# Reading the interface between a minibinder and a helical bundle

The surface we are looking at is a helical face of a four-helix bundle protein from Muribaculaceae. It has a hydrophobic middle and a rim of charged and polar side chains. A 63-residue minibinder covered it, chiefly with its first two helices.

Target sequence: MLTEDLKIYRSMYNLTRLIIQARNQFDKTFKYVVGDKLVERAMLCLALIHYANEDRRKGAREEHLAKFLMEFDIFKTYIMVCRDERQFKRESLLGDVFLGVADVEGQATAWRRSASRKPESQ

Starting binder sequence: MELESFIKKAAKFLKSRYFDGDGDEDEAIEALIKVVSWVFPGFPDISKRAKEILKELIERLRA

The two are predicted to dock like this:
Amino acid sequence: MLTEDLKIYRSMYNLTRLIIQARNQFDKTFKYVVGDKLVERAMLCLALIHYANEDRRKGAREEHLAKFLMEFDIFKTYIMVCRDERQFKRESLLGDVFLGVADVEGQATAWRRSASRKPESQ
Amino acid sequence: MELESFIKKAAKFLKSRYFDGDGDEDEAIEALIKVVSWVFPGFPDISKRAKEILKELIERLRA
Repeated sequence: MLTEDLKIYRSMYNLTRLIIQARNQFDKTFKYVVGDKLVERAMLCLALIHYANEDRRKGAREEHLAKFLMEFDIFKTYIMVCRDERQFKRESLLGDVFLGVADVEGQATAWRRSASRKPESQ
Repeated sequence: MELESFIKKAAKFLKSRYFDGDGDEDEAIEALIKVVSWVFPGFPDISKRAKEILKELIERLRA
């Protein structure tokens, strides 16, 4: 299955688009110091979904999903730092970001659980 | 951002993405409740209360 056909990949891609949109509204100095880092974290999470889909080796999918969830937690921390610094200027956009976080994390958790129950001898 | 505003947004998202009785909807609701606890950490019963409100709003939107 192509990565772009995965529901979680499309959800994370949309979340990344929301993060870029939000970063463009950050205060100037914060945008280039922290906002760019936030976008980089989102893009890393998107790439890790690709690796979880592409790597067919035994045990690899669960390992990639564990790494994804760890990096996703760091990404969430960056979101909260930006929120605490009042950088999310539009309440509706911040709400969409939080909704996207829930959507992606729920799917990643379920996918990892499924990968744990079916050893990669497939 | 206010809890009620987020819950309304979540209900519209779930209604547009899932059908009534969809097993995936229940899983999405649980994930959304985890985010509520993450975003609004000062309230010990917030997860249960948010879940009840969210399900009620979805039901109304489907009526």

On the target, F98, L99 and A102 formed the middle, with M80 and R83 on one flank and D103 and K7 on another. Each trial changed the running best, which at first was the starting design. Every structure here, and every gain, loss or tie, was computed rather than measured.

## Beside the target's L99 and D103

Trial 1 changed F to D at position 13, in the binder's first helix, where the phenylalanine lay against the target's L99 and D103. The variant was predicted to bind more weakly. The aspartate still reached L99 but no longer D103. Probably it covered less of the leucine and was repelled by the target's own carboxylate.

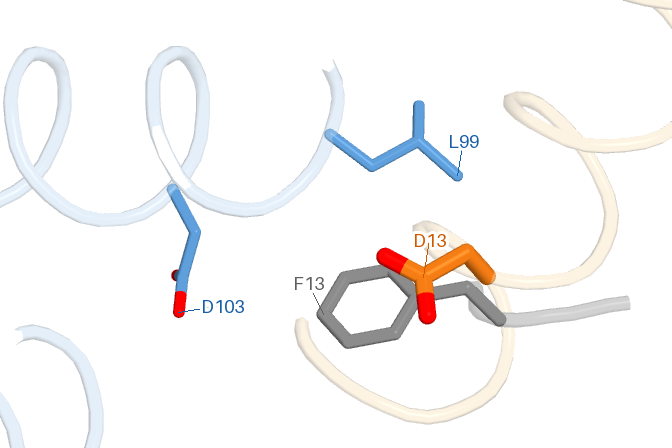
F to D at binder position 13 beside the target's L99 and D103, with the old side chain gray, the new one orange and target residues blue. Dashes in these pictures mark polar contacts in a single prediction; the text follows the consensus of the predictions, so the two can differ.

Trial 2 paired that mutation with A to L at position 31, a second-helix alanine resting on the target's A102. Together they gave weaker predicted binding. The binder shifted, its L31 found no lasting partner, and its M1 and F6 left the target's F98. Crowding by the leucine may have contributed, but the aspartate was already costly alone.

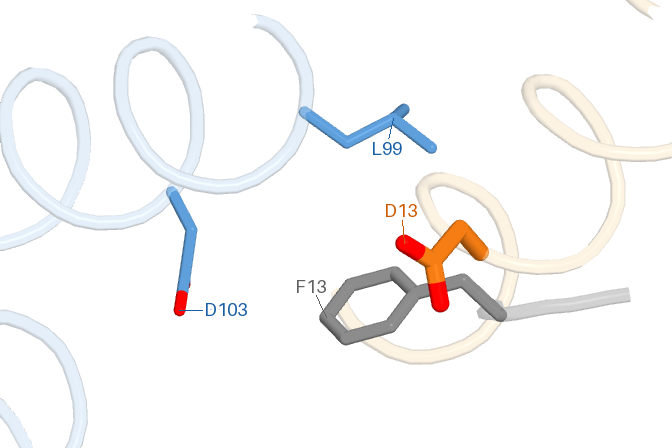
F to D at binder position 13, with the target's L99 and D103.

## Along the binder's second helix

Trial 3 made two mutations, L to W at position 32 and W to D at position 38. The leucine touched the target's L99 and A102, while the tryptophan spanned its K76, M80, F98 and V101. Predicted binding was far weaker, and the binder could not be placed reliably. Extra bulk at 32 or a short acid facing nonpolar surface at 38 could be responsible, and we cannot separate them.

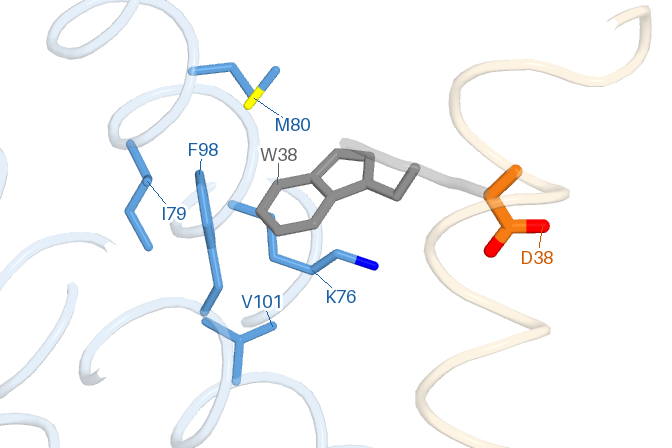
W to D at binder position 38, overlaid on the earlier design's pose, with the target's K76, I79, M80, F98 and V101.

Trial 4 changed E to G at position 27, where the glutamate only grazed the target's G106, A110 and R113. This design was predicted to bind more weakly. The glycine kept no regular contact with the target. Losing a negative charge near R113 may have mattered, and glycine also tends to loosen a helix.

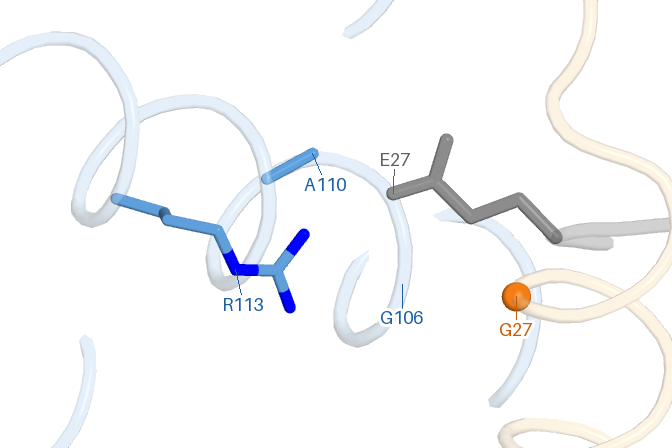
E to G at binder position 27, with the target's G106, A110 and R113.

In trial 5 the mutation was V to Y at position 39. That valine sat against the target's F98 and made a backbone hydrogen bond with its R83. The variant was predicted to bind much more weakly, and no dependable arrangement of the complex emerged. A long aromatic side chain may not fit the space the valine filled.

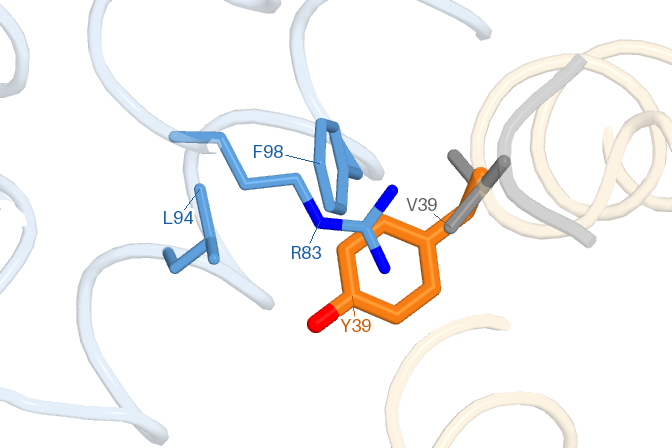
V to Y at binder position 39, overlaid on the earlier design's pose, with the target's R83, L94 and F98.

## Around the target's F98 and the binder's loops

Trial 6 changed F to Y at position 6 and K to V at position 9, both in the first helix. The phenylalanine nestled against the target's F98 and L99, and the lysine lay along its G95 and L99 and formed a salt bridge with its D96. Much weaker binding was predicted, with the binder's placement left uncertain. Valine cannot make that salt bridge, and tyrosine brings a hydroxyl into a nonpolar spot, so either could have hurt.

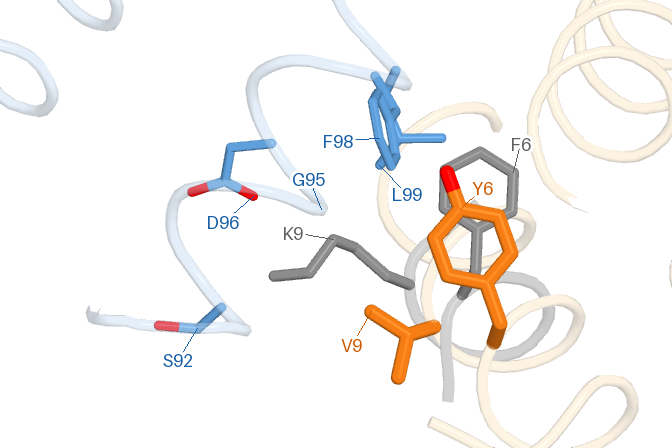
F to Y at binder position 6 and K to V at position 9, with the target's S92, G95, D96, F98 and L99.

Trial 7 combined Y to V at position 18 with V to F at position 39. The tyrosine, in a loop, brushed the target's K7 and D103, and the valine met its F98 and R83. The pair was predicted to bind more weakly. The binder's V18 fell out of contact, and its F39 touched F98 without the backbone hydrogen bond to R83. This again suggests a poor fit for a ring at 39, although the loop mutation may share the blame.

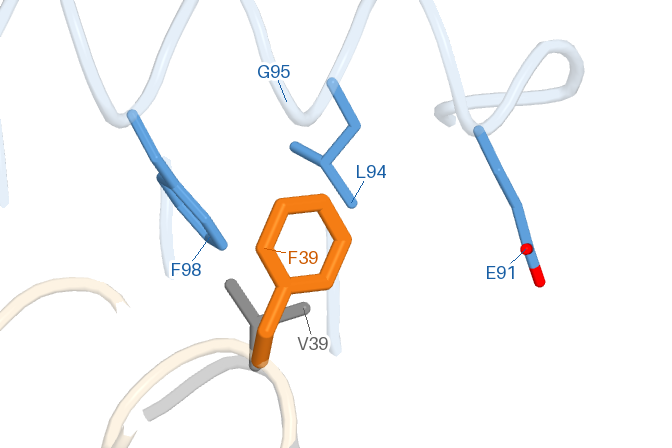
V to F at binder position 39, with the old binder overlaid on the new pose and the target's E91, L94, G95 and F98 drawn.

Trial 8 changed F to V at position 6, replacing the ring that lay against the target's F98 and L99. Predicted binding weakened sharply, and the model offered no trustworthy docking. Valine is hydrophobic too, so the position apparently needs the size or flat shape of the ring as well.

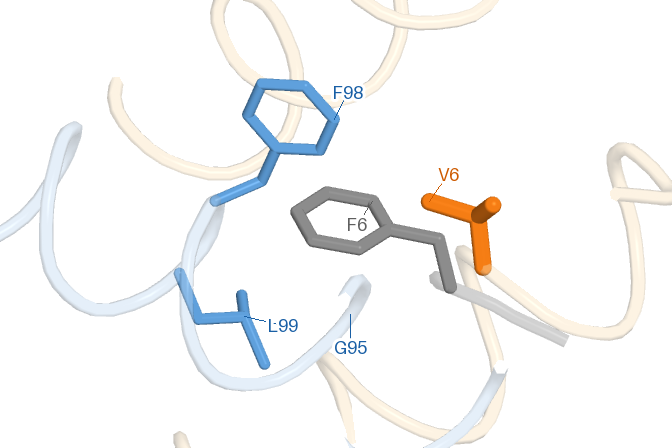
F to V at binder position 6, with the target's G95, F98 and L99.

Trial 9 changed E to D at position 2, near the binder's N terminus, where the glutamate just reached the target's E91. The result was weaker predicted binding. The aspartate had no steady partner, and the neighboring M1 lost the target's F98. The terminus may have moved, though the contacts do not tell us why.

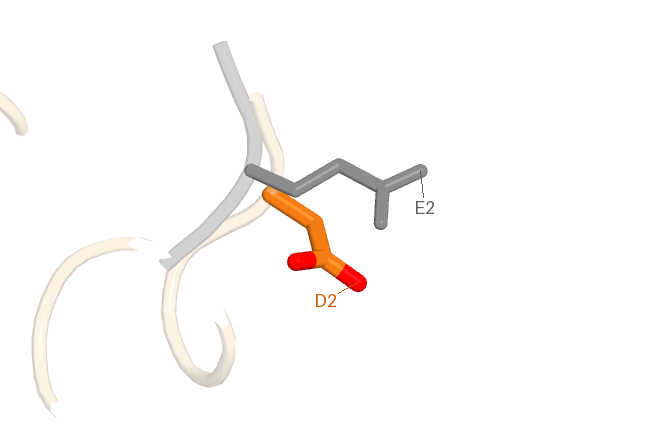
E to D at binder position 2, with no target residue close enough to draw.

## Facing the target's D103 and K7

Trial 10 changed F to N at position 13, the ring beside the target's L99 and D103. The binder was predicted to bind far more weakly and had no well-defined position on the target. Asparagine is neutral, so repulsion cannot be the whole story here. Like aspartate, it is probably too small and polar to cover L99, though why it fared worse is unclear.

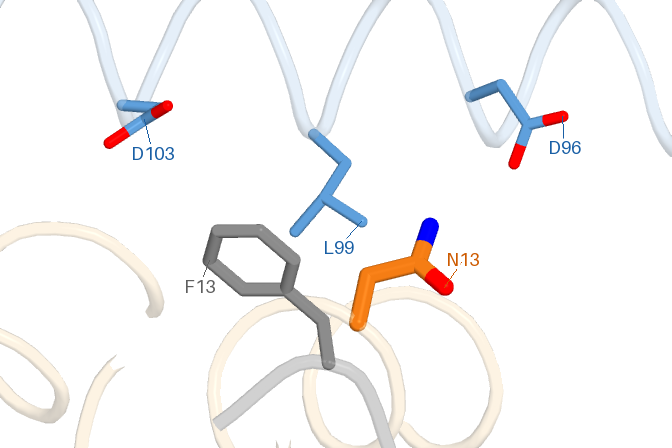
F to N at binder position 13, overlaid on the earlier design's pose, with the target's D96, L99 and D103.

Trial 11 changed F to H at position 13 and R to N at position 17. The phenylalanine again was the one touching the target's L99 and D103. The arginine, also in the first helix, made a salt bridge with the target's D103 and a hydrogen bond with its S11, but pressed against its positively charged K7. This design was predicted to bind more tightly and became the running best, so both mutations were carried forward.

The binder's H13 kept both of the old contacts and added a hydrogen bond to D103. Its N17 made no persistent contact, and its Y18 gained a hydrogen bond to the target's Q107. Histidine plausibly offers both a ring and a polar partner, while removing the arginine may have eased repulsion from K7. Neither mutation was tried alone, so the credit belongs to the pair.

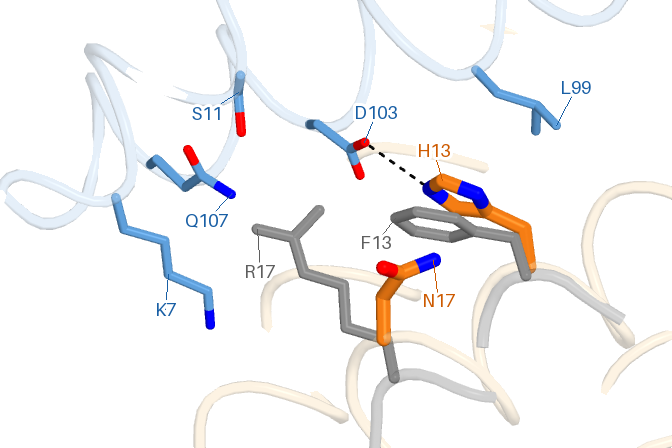
F to H at binder position 13 and R to N at position 17, with the target's K7, S11, L99, D103 and Q107.

## The strip from the target's G95 to A102

Trial 12 changed A to L at position 31, the alanine facing the target's A102. Compared with the running best, it was predicted to bind much more weakly. The leucine touched A102 and G106, but the binder shifted and its M1 lost the target's L94, G95 and F98. Both variants with this leucine moved, which suggests the helices approach too closely here for a large side chain.

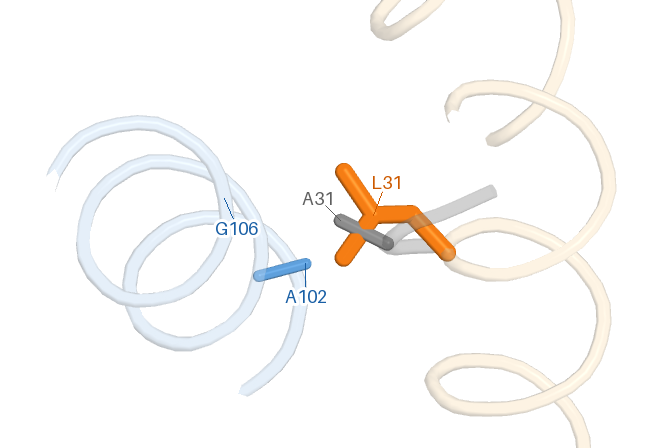
A to L at binder position 31, with the target's A102 and G106.

Trial 13 changed F to Y at position 6 alone. In the running best, that ring touched the target's G95, F98 and L99. Far weaker binding was predicted. The tyrosine hydrogen-bonded to the backbone of G95 and still met L99, but it lost F98, and the binder slid, pulling its M1 away too. Satisfying the hydroxyl seems to have cost more in packing than the new bond returned.

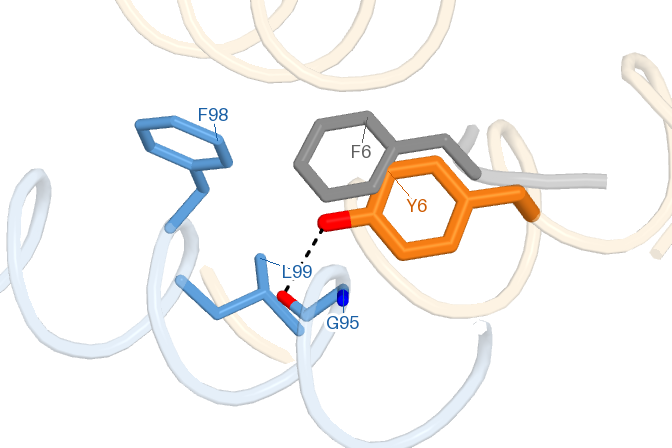
F to Y at binder position 6, with the target's G95, F98 and L99.

Trial 14 changed L to Y at position 32, where the leucine now rested on the target's A102. This variant was predicted to bind more weakly. The tyrosine reached L99 and A102 and hydrogen-bonded to D103, yet the binder moved and its M1 again came off the target. As may have happened with tryptophan, a large ring here probably displaced the rest of the interface.

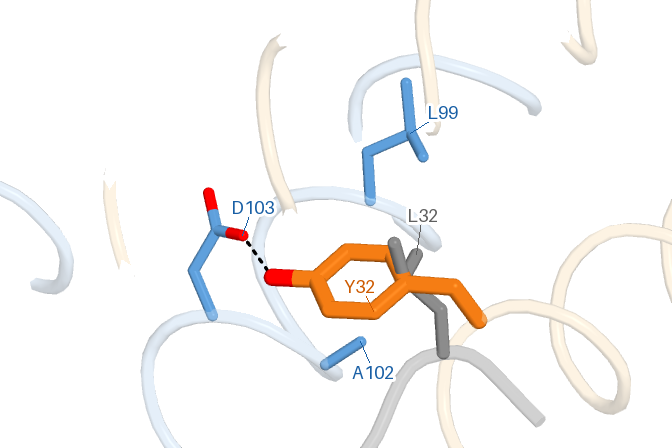
L to Y at binder position 32, with the target's L99, A102 and D103.

## The target's M80 flank and the binder's third helix

Trial 15 changed W to R at position 38, the tryptophan spread across the target's K76, M80, F98 and V101. The variant was predicted to bind more tightly and became the running best. The arginine touched only M80. Elsewhere, the binder's D24 met the target's Q107, its V39 settled against R83, and its K34 formed a salt bridge with E105, while its V35 lost V101 and A102.

Unlike aspartate, arginine has a long, partly nonpolar stem to lay along methionine, and dropping the broad ring may have let the helix reseat. The K34 salt bridge is not a sufficient explanation, since it also appeared in variants with weaker predicted binding.

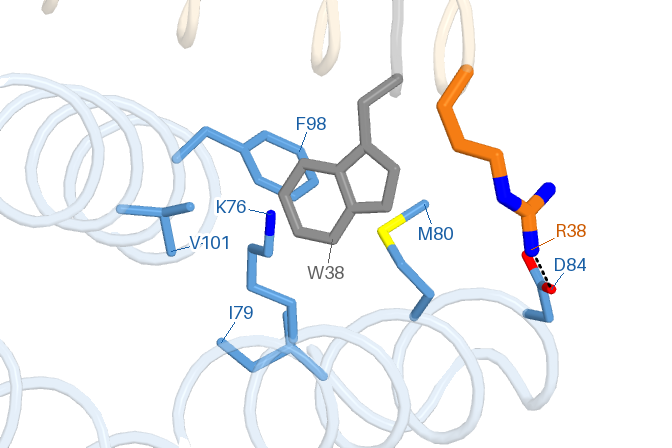
W to R at binder position 38, with the target's K76, I79, M80, D84, F98 and V101.

Trial 16 changed L to K at position 54, in the third helix, where the leucine had no regular contact with the target. Predicted binding became far weaker. The lysine made no such contact either, so the interface does not explain this. The leucine may support the binder's own core, which a charge would disturb.

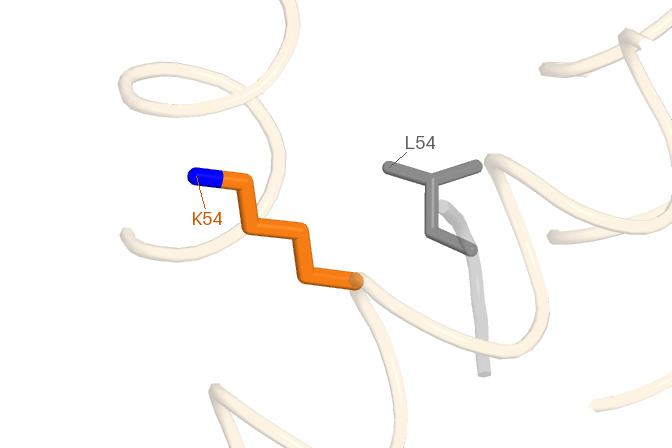
L to K at binder position 54, with the old binder overlaid on the new pose and no target residue close enough to draw.

## What this surface asks of a binder

The best design overall came from trial 15 and carried F to H at position 13, R to N at position 17 and W to R at position 38. It was predicted to bind far more tightly than the start, with a confidently modelled interface.

Final binder sequence: MELESFIKKAAKHLKSNYFDGDGDEDEAIEALIKVVSRVFPGFPDISKRAKEILKELIERLRA

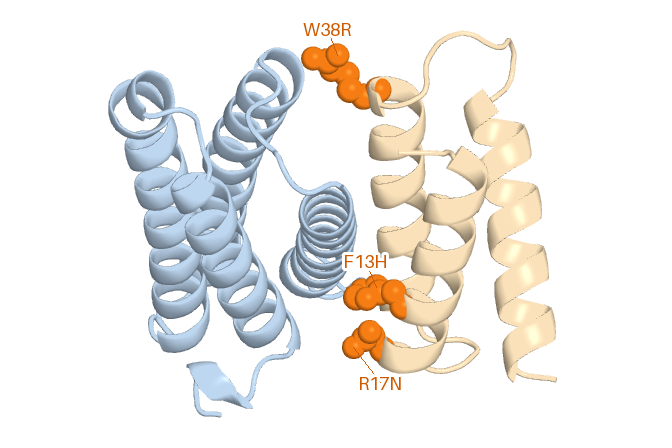
The final complex, with the target pale blue, the binder pale orange and side chains that differ from the start as orange spheres.

The predictions favor a closely fitted nonpolar center. The binder's F6 covered the target's F98 and L99, helped by M1, L32, V35 and V39. They favor keeping phenylalanine at 6, alanine at 31, leucine at 32 and valine at 39.

Toward the rim, they favor histidine at 13 against the target's L99 and D103, together with asparagine at 17, and arginine at 38 along its M80. In the final model, the binder's Y18 hydrogen-bonded to the target's D103 and Q107. Salt bridges joined binder K9 to target D96, binder D22 and D24 to target K7, binder E27 to target R113, and binder K34 to target E105.

The predictions argue against small polar residues at 13, added bulk at 31, 32 or 39, glycine at 27, aspartate at 2 and lysine at 54. They also argue against buying a new hydrogen bond at the price of a shift that pulls the binder's M1 or F6 off the target's F98.